The target is the UPF0102 protein EDF46_0786, from Actinomycetes.

Target sequence: MTEDRTHSSPDRGSSPDRGSRLELGAAGEEIAAEYLRECGYRVLARNWRCPEGEIDIVVADDDWVVVVEVKTRSSHAAGHPFESVTPTKLARLRRLTGAWARENPREGSRLRVDAVAVTVAGTAPPTVEHLENVA

Starting binder: MSELVRALYSLIDAVFDLLRRRRERLGPEYRAEEDNILWMRIYKILIRLVFRAAEESGEEESEDEIEDRVAERMDERWEEFLEEDRRRQ

Predicted complex (target, then binder):
């Protein structure tokens, strides 16, 4: 007789820690993309990969193609919003921007790298900080 | 190491000396957030200088190699700066 369900009970997390962190990162990228659309950009790619690395978001307008690095934090996190955007990361993003442009040529456009920080607070609206032209 | 890279290293080191003096002056009101933004802007200027100078000088190292050296130096100085700031707390 097998009436013990404790081993097979699904752990449906109304708020499991791992699920919340994954949802936070995904929510941050969605918020950044919507913010960029409100700024007048078109989103060309998200999570674009090549052998040299990954780009979070690529956007464009008539003049620019912009590679965007997104950082998402909860309101409980300590530290600077852009603390993890380092010179070494910016150097890689600049080269990734070149790689993307070689695969996706766009006549007449200039290239740049921007950084966007999204802070998610439980019930409050998220906040967005945007640094243009960081590389 | 080339004269260009040596000059860039000296400039980076001087920038961080200035940031340390600013941190000391502000004391308990110091906000690392402002310095993070400031030095990212300085990094952009340095990289534009690297590309201009490397193009004109005929350096043996490529622009990417020089950029990597500059980025690594700034990473090291920033990590030192943050560690010092944590010890002040």
């Amino acid at each position: 007789m097998t009436e013990d369900r404790t081993h097979s009970s699904p752990d449906r997390g109304s708020s499991p820690d791992r699920g919340s962190r994954l949802e936070l990162g995904a929510a941050g990228e969605e918020i950044a993309a919507e913010y960029l659309r409100e700024c007048g950009y078109r989103v060309l790619a998200r999570n674009w990969r090549c052998p040299e690395g990954e780009i979070d978001i690529v956007v464009a307008d008539d003049d620019w193609v912009v590679v965007v690095e997104v950082k998402t934090r909860s309101s409980h996190a300590a530290g600077h919003p852009f603390e993890s955007v380092t010179p070494t990361k910016l150097a890689r993003l600049r080269r990734l921007t070149g790689a993307w442009a070689r695969e996706n040529p766009r006549e007449g456009s200039r290239l740049r790298v921007d950084a966007v920080a999204v802070t998610v607070a439980g019930t409050a609206p998220p906040t967005v900080e945007h640094l243009e032209n960081v590389a | 190491m080339s004269e260009l890279v040596r000059a860039l290293y000296s400039l980076i080191d001087a920038v961080f000396d200035l940031l340390r003096r600013r941190r000391e002056r502000l004391g308990p009101e110091y906000r690392a957030e402002e310095d993070n933004i400031l030095w990212m802007r300085i990094y952009k200027i340095l990289i534009r200088l690297v590309f201009r100078a490397a193009e004109e000088s005929g350096e043996e190292e490529s622009e990417d190699e020089i950029e990597d050296r500059v980025a690594e130096r700034m990473d090291e100085r920033w990590e030192e700066f943050l560690e010092e700031d944590r010890r002040r707390q």

Every structure and every effect on binding described here is a computational prediction, and none has been measured.

## Trial 1: K44E+R48H+D75E

If K44E+R48H+D75E went into the starting binder, our first template, would the complex be more or less stable?

Prediction: Much less stable.

In the template, Lys44 hydrogen-bonds to the target's Asn133, which Arg48 only grazes. The binder's Asp75 rests against target Pro87 and hydrogen-bonds to Thr88. The variant cannot be placed reliably on the target, and with three simultaneous substitutions, none can be singled out. The template stays.

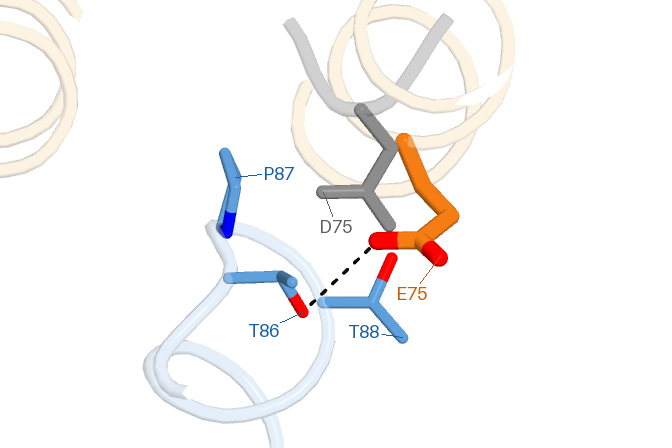
D75E beside target Thr86, Pro87 and Thr88, with the old side chain in gray, the new one in orange and target residues in blue. Throughout, dashed lines are the polar contacts of just the one model drawn; only those that persist from model to model count as bonds in the text.

## Trial 2: D75E

For binding to the target, is D75E alone an upgrade or a downgrade?

Prediction: A large downgrade.

Glutamate keeps the charge of the binder's Asp75 but is one carbon longer, and again no dependable complex emerges. The hydrogen bonds to target Thr88 may be sensitive to geometry in this template, though that is only an inference. D75E is not kept here.

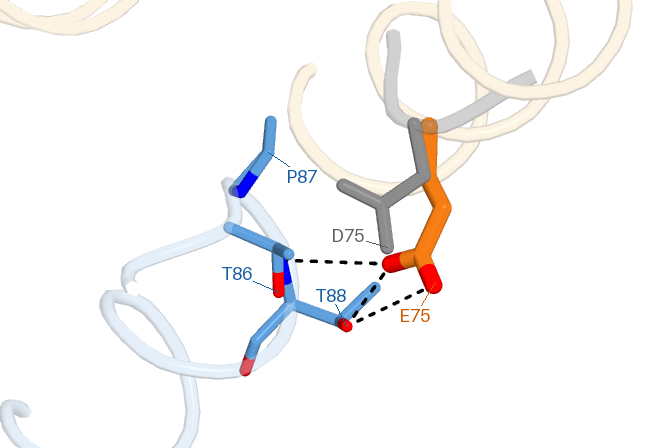
D75E near target Thr86, Pro87 and Thr88.

## Trial 3: F51L

Does F51L bring about stronger binding than the template's?

Prediction: No, binding weakens.

Phe51, on the binder's second helix, lies against target Arg94. A flat aromatic ring can pair well with arginine, which may be what leucine lacks, but the variant's position is too uncertain to tell. Phe51 stays.

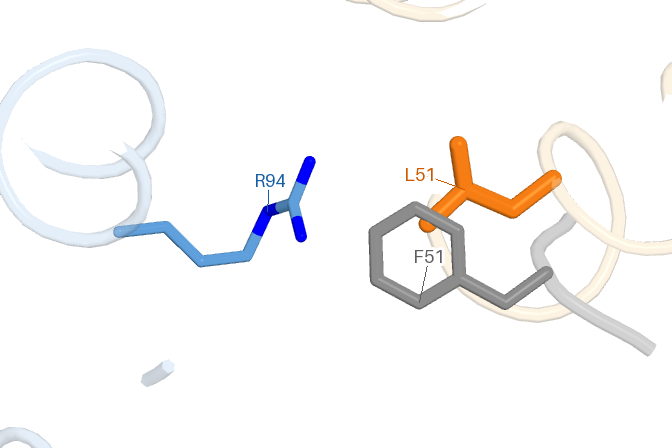
F51L next to target Arg94.

## Trial 4: N36D

Would N36D make the complex more or less stable?

Prediction: Much less stable.

Asn36, also on the second helix, only brushes the target's His80, Phe82 and Glu83. Aspartate is almost the same shape, yet the variant finds no clear binding mode. A negative charge is plausibly unwelcome beside an acidic glutamate and a nonpolar ring. The template is unchanged.

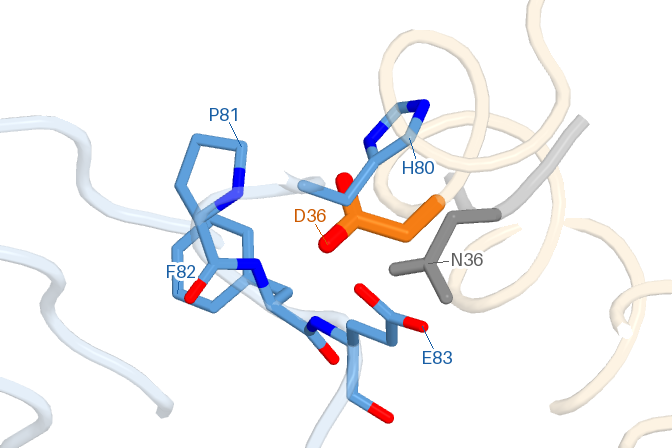
N36D laid onto the earlier design's pose, with target His80, Pro81, Phe82 and Glu83.

## Trial 5: E67Y

Is the E67Y variant an upgrade or a downgrade for binding?

Prediction: A large downgrade.

From the binder's third helix, Glu67 touches target Ala91 and forms salt bridges with Arg94 and Arg95. The tyrosine variant has no trustworthy placement, probably because a bulky neutral ring cannot replace that charge pairing. Glu67 stays.

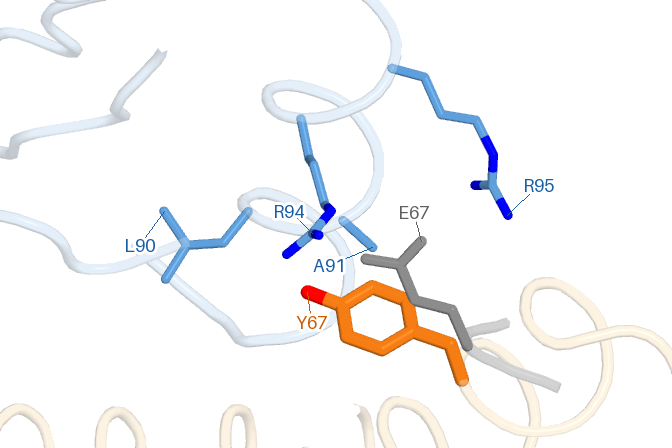
E67Y among target Leu90, Ala91, Arg94 and Arg95.

## Trial 6: R31E+M40A+F51W

Does R31E+M40A+F51W strengthen binding relative to the template?

Prediction: No, binding weakens sharply.

The binder's Arg31 sits in a loop without lasting target contact. Its Met40 covers a hydrophobic target patch that includes Phe82, Val85 and Leu131, and its Phe51 meets Arg94. The variant's docking is unresolved. Alanine could leave the patch uncovered, but the other substitutions may also contribute. None is carried forward.

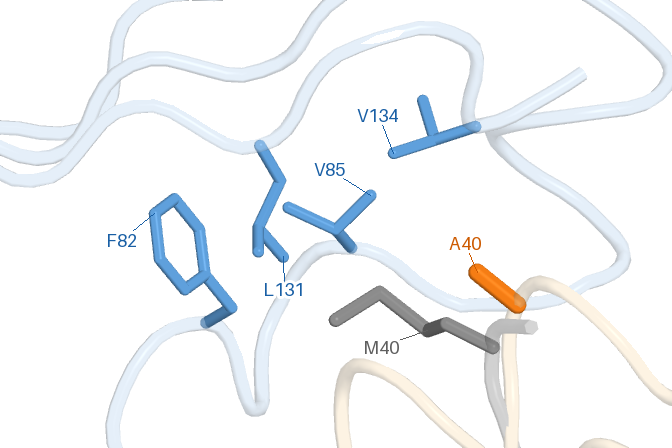
M40A facing target Phe82, Val85, Leu131 and Val134.

## Trial 7: W39M

If W39M went into the binder, would the complex be more or less stable?

Prediction: Much more stable.

Trp39, on the second helix, leans on target Pro87, and methionine does the same, so the contacts do not explain the gain. Perhaps a slim, flexible side chain settles against the proline more easily than a rigid double ring. This variant becomes the template.

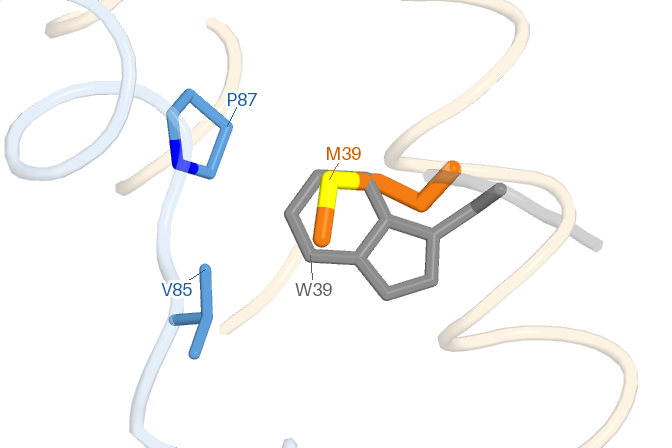
W39M beside target Val85 and Pro87.

## Trial 8: Y9L+M40F+D75E

For binding, is Y9L+M40F+D75E an upgrade or a downgrade?

Prediction: An upgrade.

Position 9, on the binder's first helix, has no sustained target contact before or after. Phe40 keeps methionine's contacts with target Phe82, Val85, Leu90 and Leu131 and adds Val134, as a broad ring on a hydrophobic surface might. Glu75 retains the contacts with target Pro87 and Thr88 and gains a hydrogen bond to Thr86.

Elsewhere, the binder's Ile47 meets target Arg94, its Glu63 forms a salt bridge with that arginine, and its Lys44 reaches Val134. Binder Arg41 and Lys44 lose hydrogen bonds near the end of the target chain.

No single substitution can take the credit. D75E was strongly unfavorable alone in the starting binder, so its effect appears to depend on its surroundings. All three enter the template.

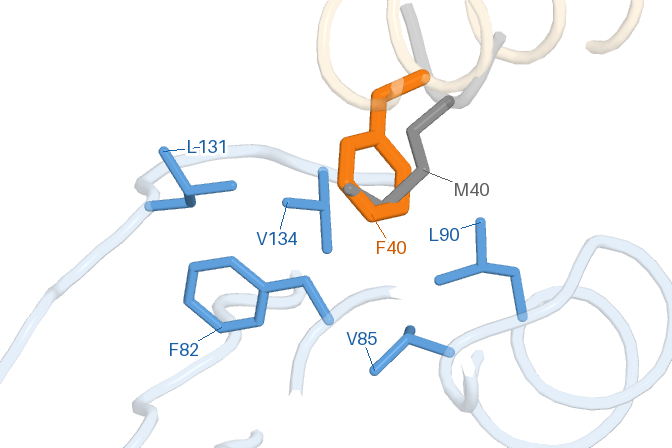
M40F against target Phe82, Val85, Leu90, Leu131 and Val134.

## Trial 9: N36I

Does N36I bring about stronger binding than the template's?

Prediction: Yes, stronger binding results.

In this template, Asn36 rests on target Glu83. Isoleucine keeps that contact and extends to His80 and Phe82, while the binder's Leu82 also meets Glu83. Together with N36D, this suggests that the site prefers nonpolar bulk to negative charge. The predicted gain comes despite binder Glu33 now lying near the like-charged target Glu129. N36I joins the template.

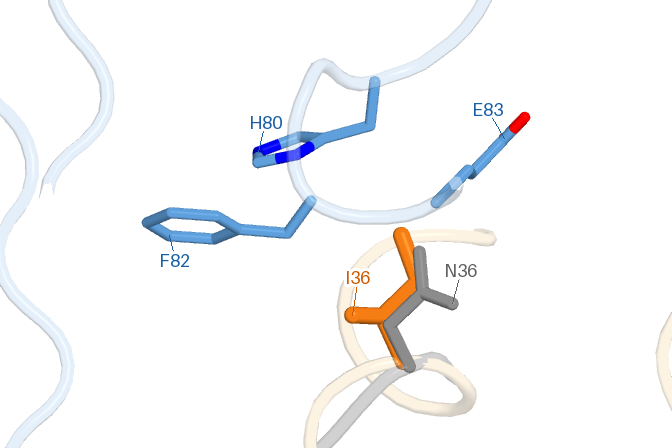
N36I with target His80, Phe82 and Glu83.

## Trial 10: E72K

With E72K in the binder, would the complex be more or less stable?

Prediction: About equally stable.

Glutamate and lysine at this third-helix position both merely skim target Thr88, which probably explains why reversing the charge matters so little. Binder Glu33 is no longer close to target Glu129, with no evident benefit. The template keeps Glu72.

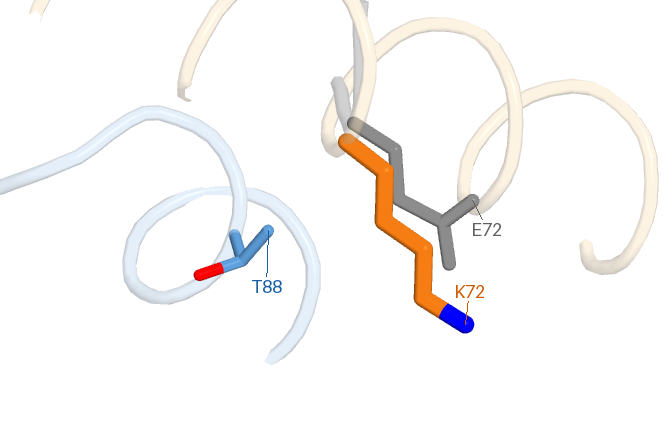
E72K near target Thr88.

## Trial 11: E67Q

Is E67Q an upgrade or a downgrade for binding to the target?

Prediction: A downgrade.

Glutamine still touches target Ala91, but a hydrogen bond replaces the salt bridge to Arg94. The binder's Glu63 also loses its bridge to Arg94, and its Lys44 loses a hydrogen bond to the Asn133 backbone, although its Tyr43 gains one to the Ala91 backbone. Since glutamine nearly matches glutamate in size, the charge seems to be what counts. Glu67 stays.

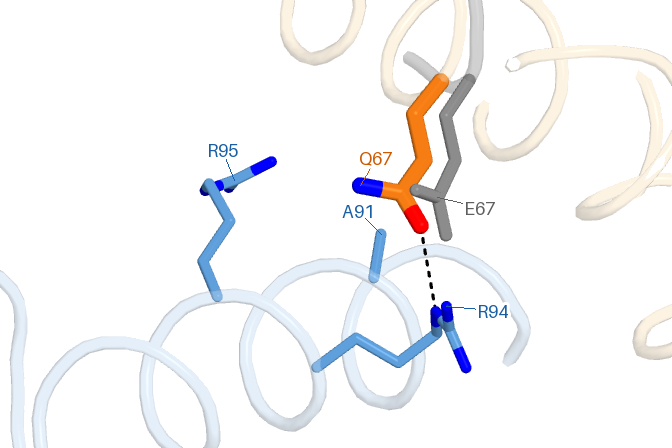
E67Q facing target Ala91, Arg94 and Arg95.

## Trial 12: Y43I

Does Y43I tighten binding compared with the template?

Prediction: No, binding weakens greatly.

Tyr43 extends from the binder's second helix to target Pro87 and Leu90. With isoleucine, no convincing arrangement of the two proteins appears. A shorter, branched side chain probably cannot cover the same surface, even though it is hydrophobic. Tyr43 stays.

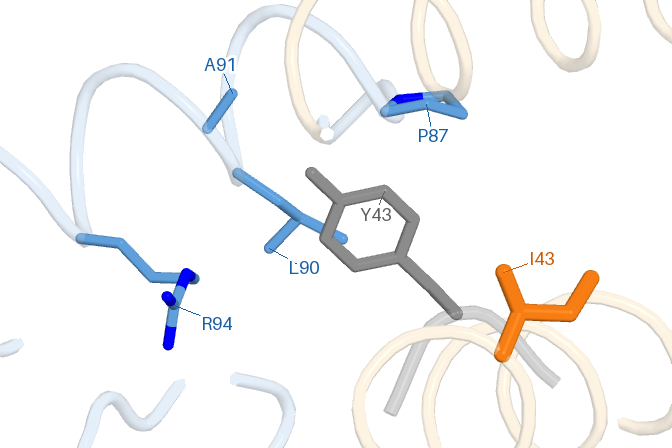
Y43I laid onto the earlier design's pose, with target Pro87, Leu90, Ala91 and Arg94.

## Trial 13: K44A

Would K44A leave the complex more or less stable?

Prediction: Less stable.

The binder's Lys44 runs along target Asn133, Val134 and Ala135 and hydrogen-bonds to the Asn133 backbone. Alanine, too short to reach, holds none of these contacts, and the salt bridge from binder Glu63 to target Arg94 also goes. Binder Arg41 picks up hydrogen bonds to the backbone of target Glu132 and Asn133, apparently without making up the difference. Lys44 stays.

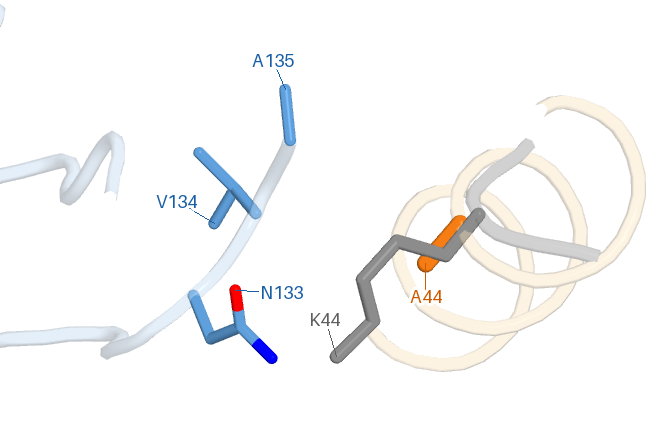
K44A beside target Asn133, Val134 and Ala135.

## Trial 14: F40N

For binding, is the F40N variant an upgrade or a downgrade?

Prediction: A large downgrade.

Asparagine keeps contact with target Leu90 but gives up Phe82, Val85, Leu131 and Val134. The neighboring binder Lys44 also loses its grip on Val134 and the Asn133 backbone. A small polar side chain seems poorly suited to a patch that methionine and phenylalanine both cover. Phe40 stays.

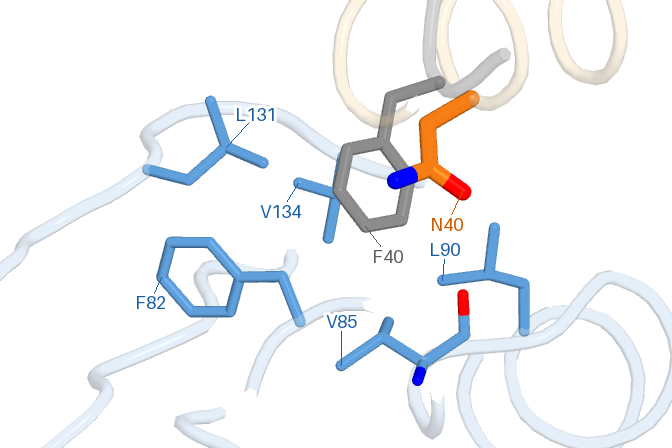
F40N facing target Phe82, Val85, Leu90, Leu131 and Val134.

## Trial 15: E33D+I47L+E67Q

Does E33D+I47L+E67Q bring about stronger binding than the template's?

Prediction: No, binding weakens.

The binder's Asp33 keeps contact with target His80 while avoiding Glu129, and its Leu47 stays on Arg94 and adds Ala135. However, binder Gln67 again trades the Arg94 salt bridge for a hydrogen bond, and Lys44 loses Val134 and its bond to the Asn133 backbone. E67Q was unfavorable alone and could account for the result, leaving the value of the other two unknown. The template is unchanged.

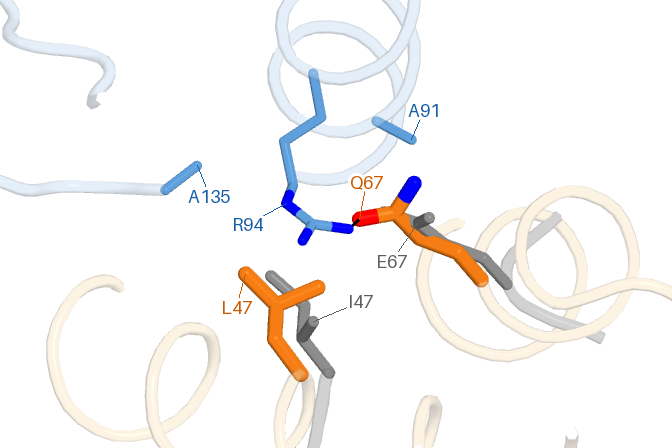
E67Q and I47L with target Ala91, Arg94 and Ala135.

## Trial 16: A71S

If A71S went into the binder, would the complex be more or less stable?

Prediction: Less stable.

Ala71, on the third helix, sits against target Pro87 and Thr88, as does serine. Around target Arg94, the binder loses the Glu63 salt bridge and Glu67's close packing but gains a Phe51 contact, while its Tyr43 bonds to the target's Ala91 backbone. An added hydroxyl may shift a snug fit, though the local contacts do not show why. Ala71 stays.

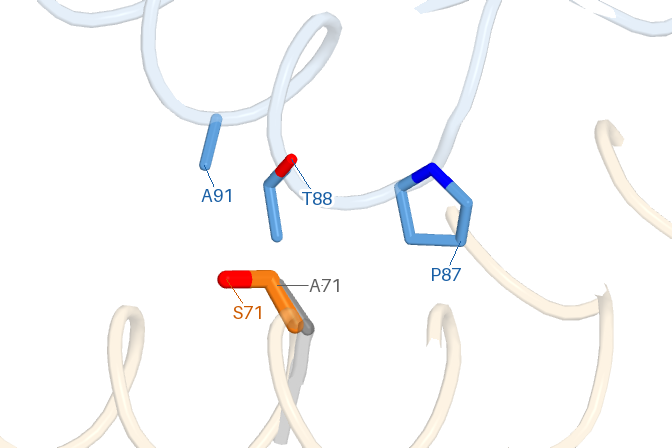
A71S near target Pro87, Thr88 and Ala91.

## The final design

The best design comes from trial 9 and carries Y9L+N36I+W39M+M40F+D75E. It has a confidently modelled interface and is predicted to bind far better than the starting binder.

Final binder: MSELVRALLSLIDAVFDLLRRRRERLGPEYRAEEDIILMFRIYKILIRLVFRAAEESGEEESEDEIEDRVAERMEERWEEFLEEDRRRQ

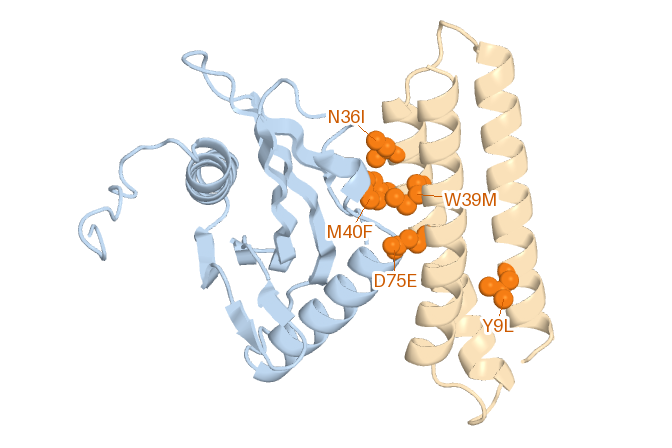
The whole final complex, with the target in pale blue, the binder in pale orange and side chains that differ from the start as orange spheres.

## What this target wants

The predictions favor a hydrophobic center on the binder's second helix. Position 40 needs a large nonpolar side chain, such as phenylalanine, over target Phe82, Val85, Leu90, Leu131 and Val134. Isoleucine suits position 36, by target His80, Phe82 and Glu83. Around target Pro87, the preferred binder residues are methionine at 39, tyrosine at 43 and, on the third helix, alanine at 71.

Polar contacts surround that center. Binder Glu63 and Glu67 pair with target Arg94, Asp68 pairs with Arg95, and the long Lys44 holds the end of the target chain. Binder Glu75 hydrogen-bonds to target Thr86 and Thr88, but is favored only in combination with other substitutions. Position 72 tolerates either charge.

The predictions argue against a negative charge at binder position 36, a small polar residue at 40, shorter side chains at 43 and 44, a neutral residue at 67 and serine at 71. Leucine at 51 is also disfavored, at least in the starting binder.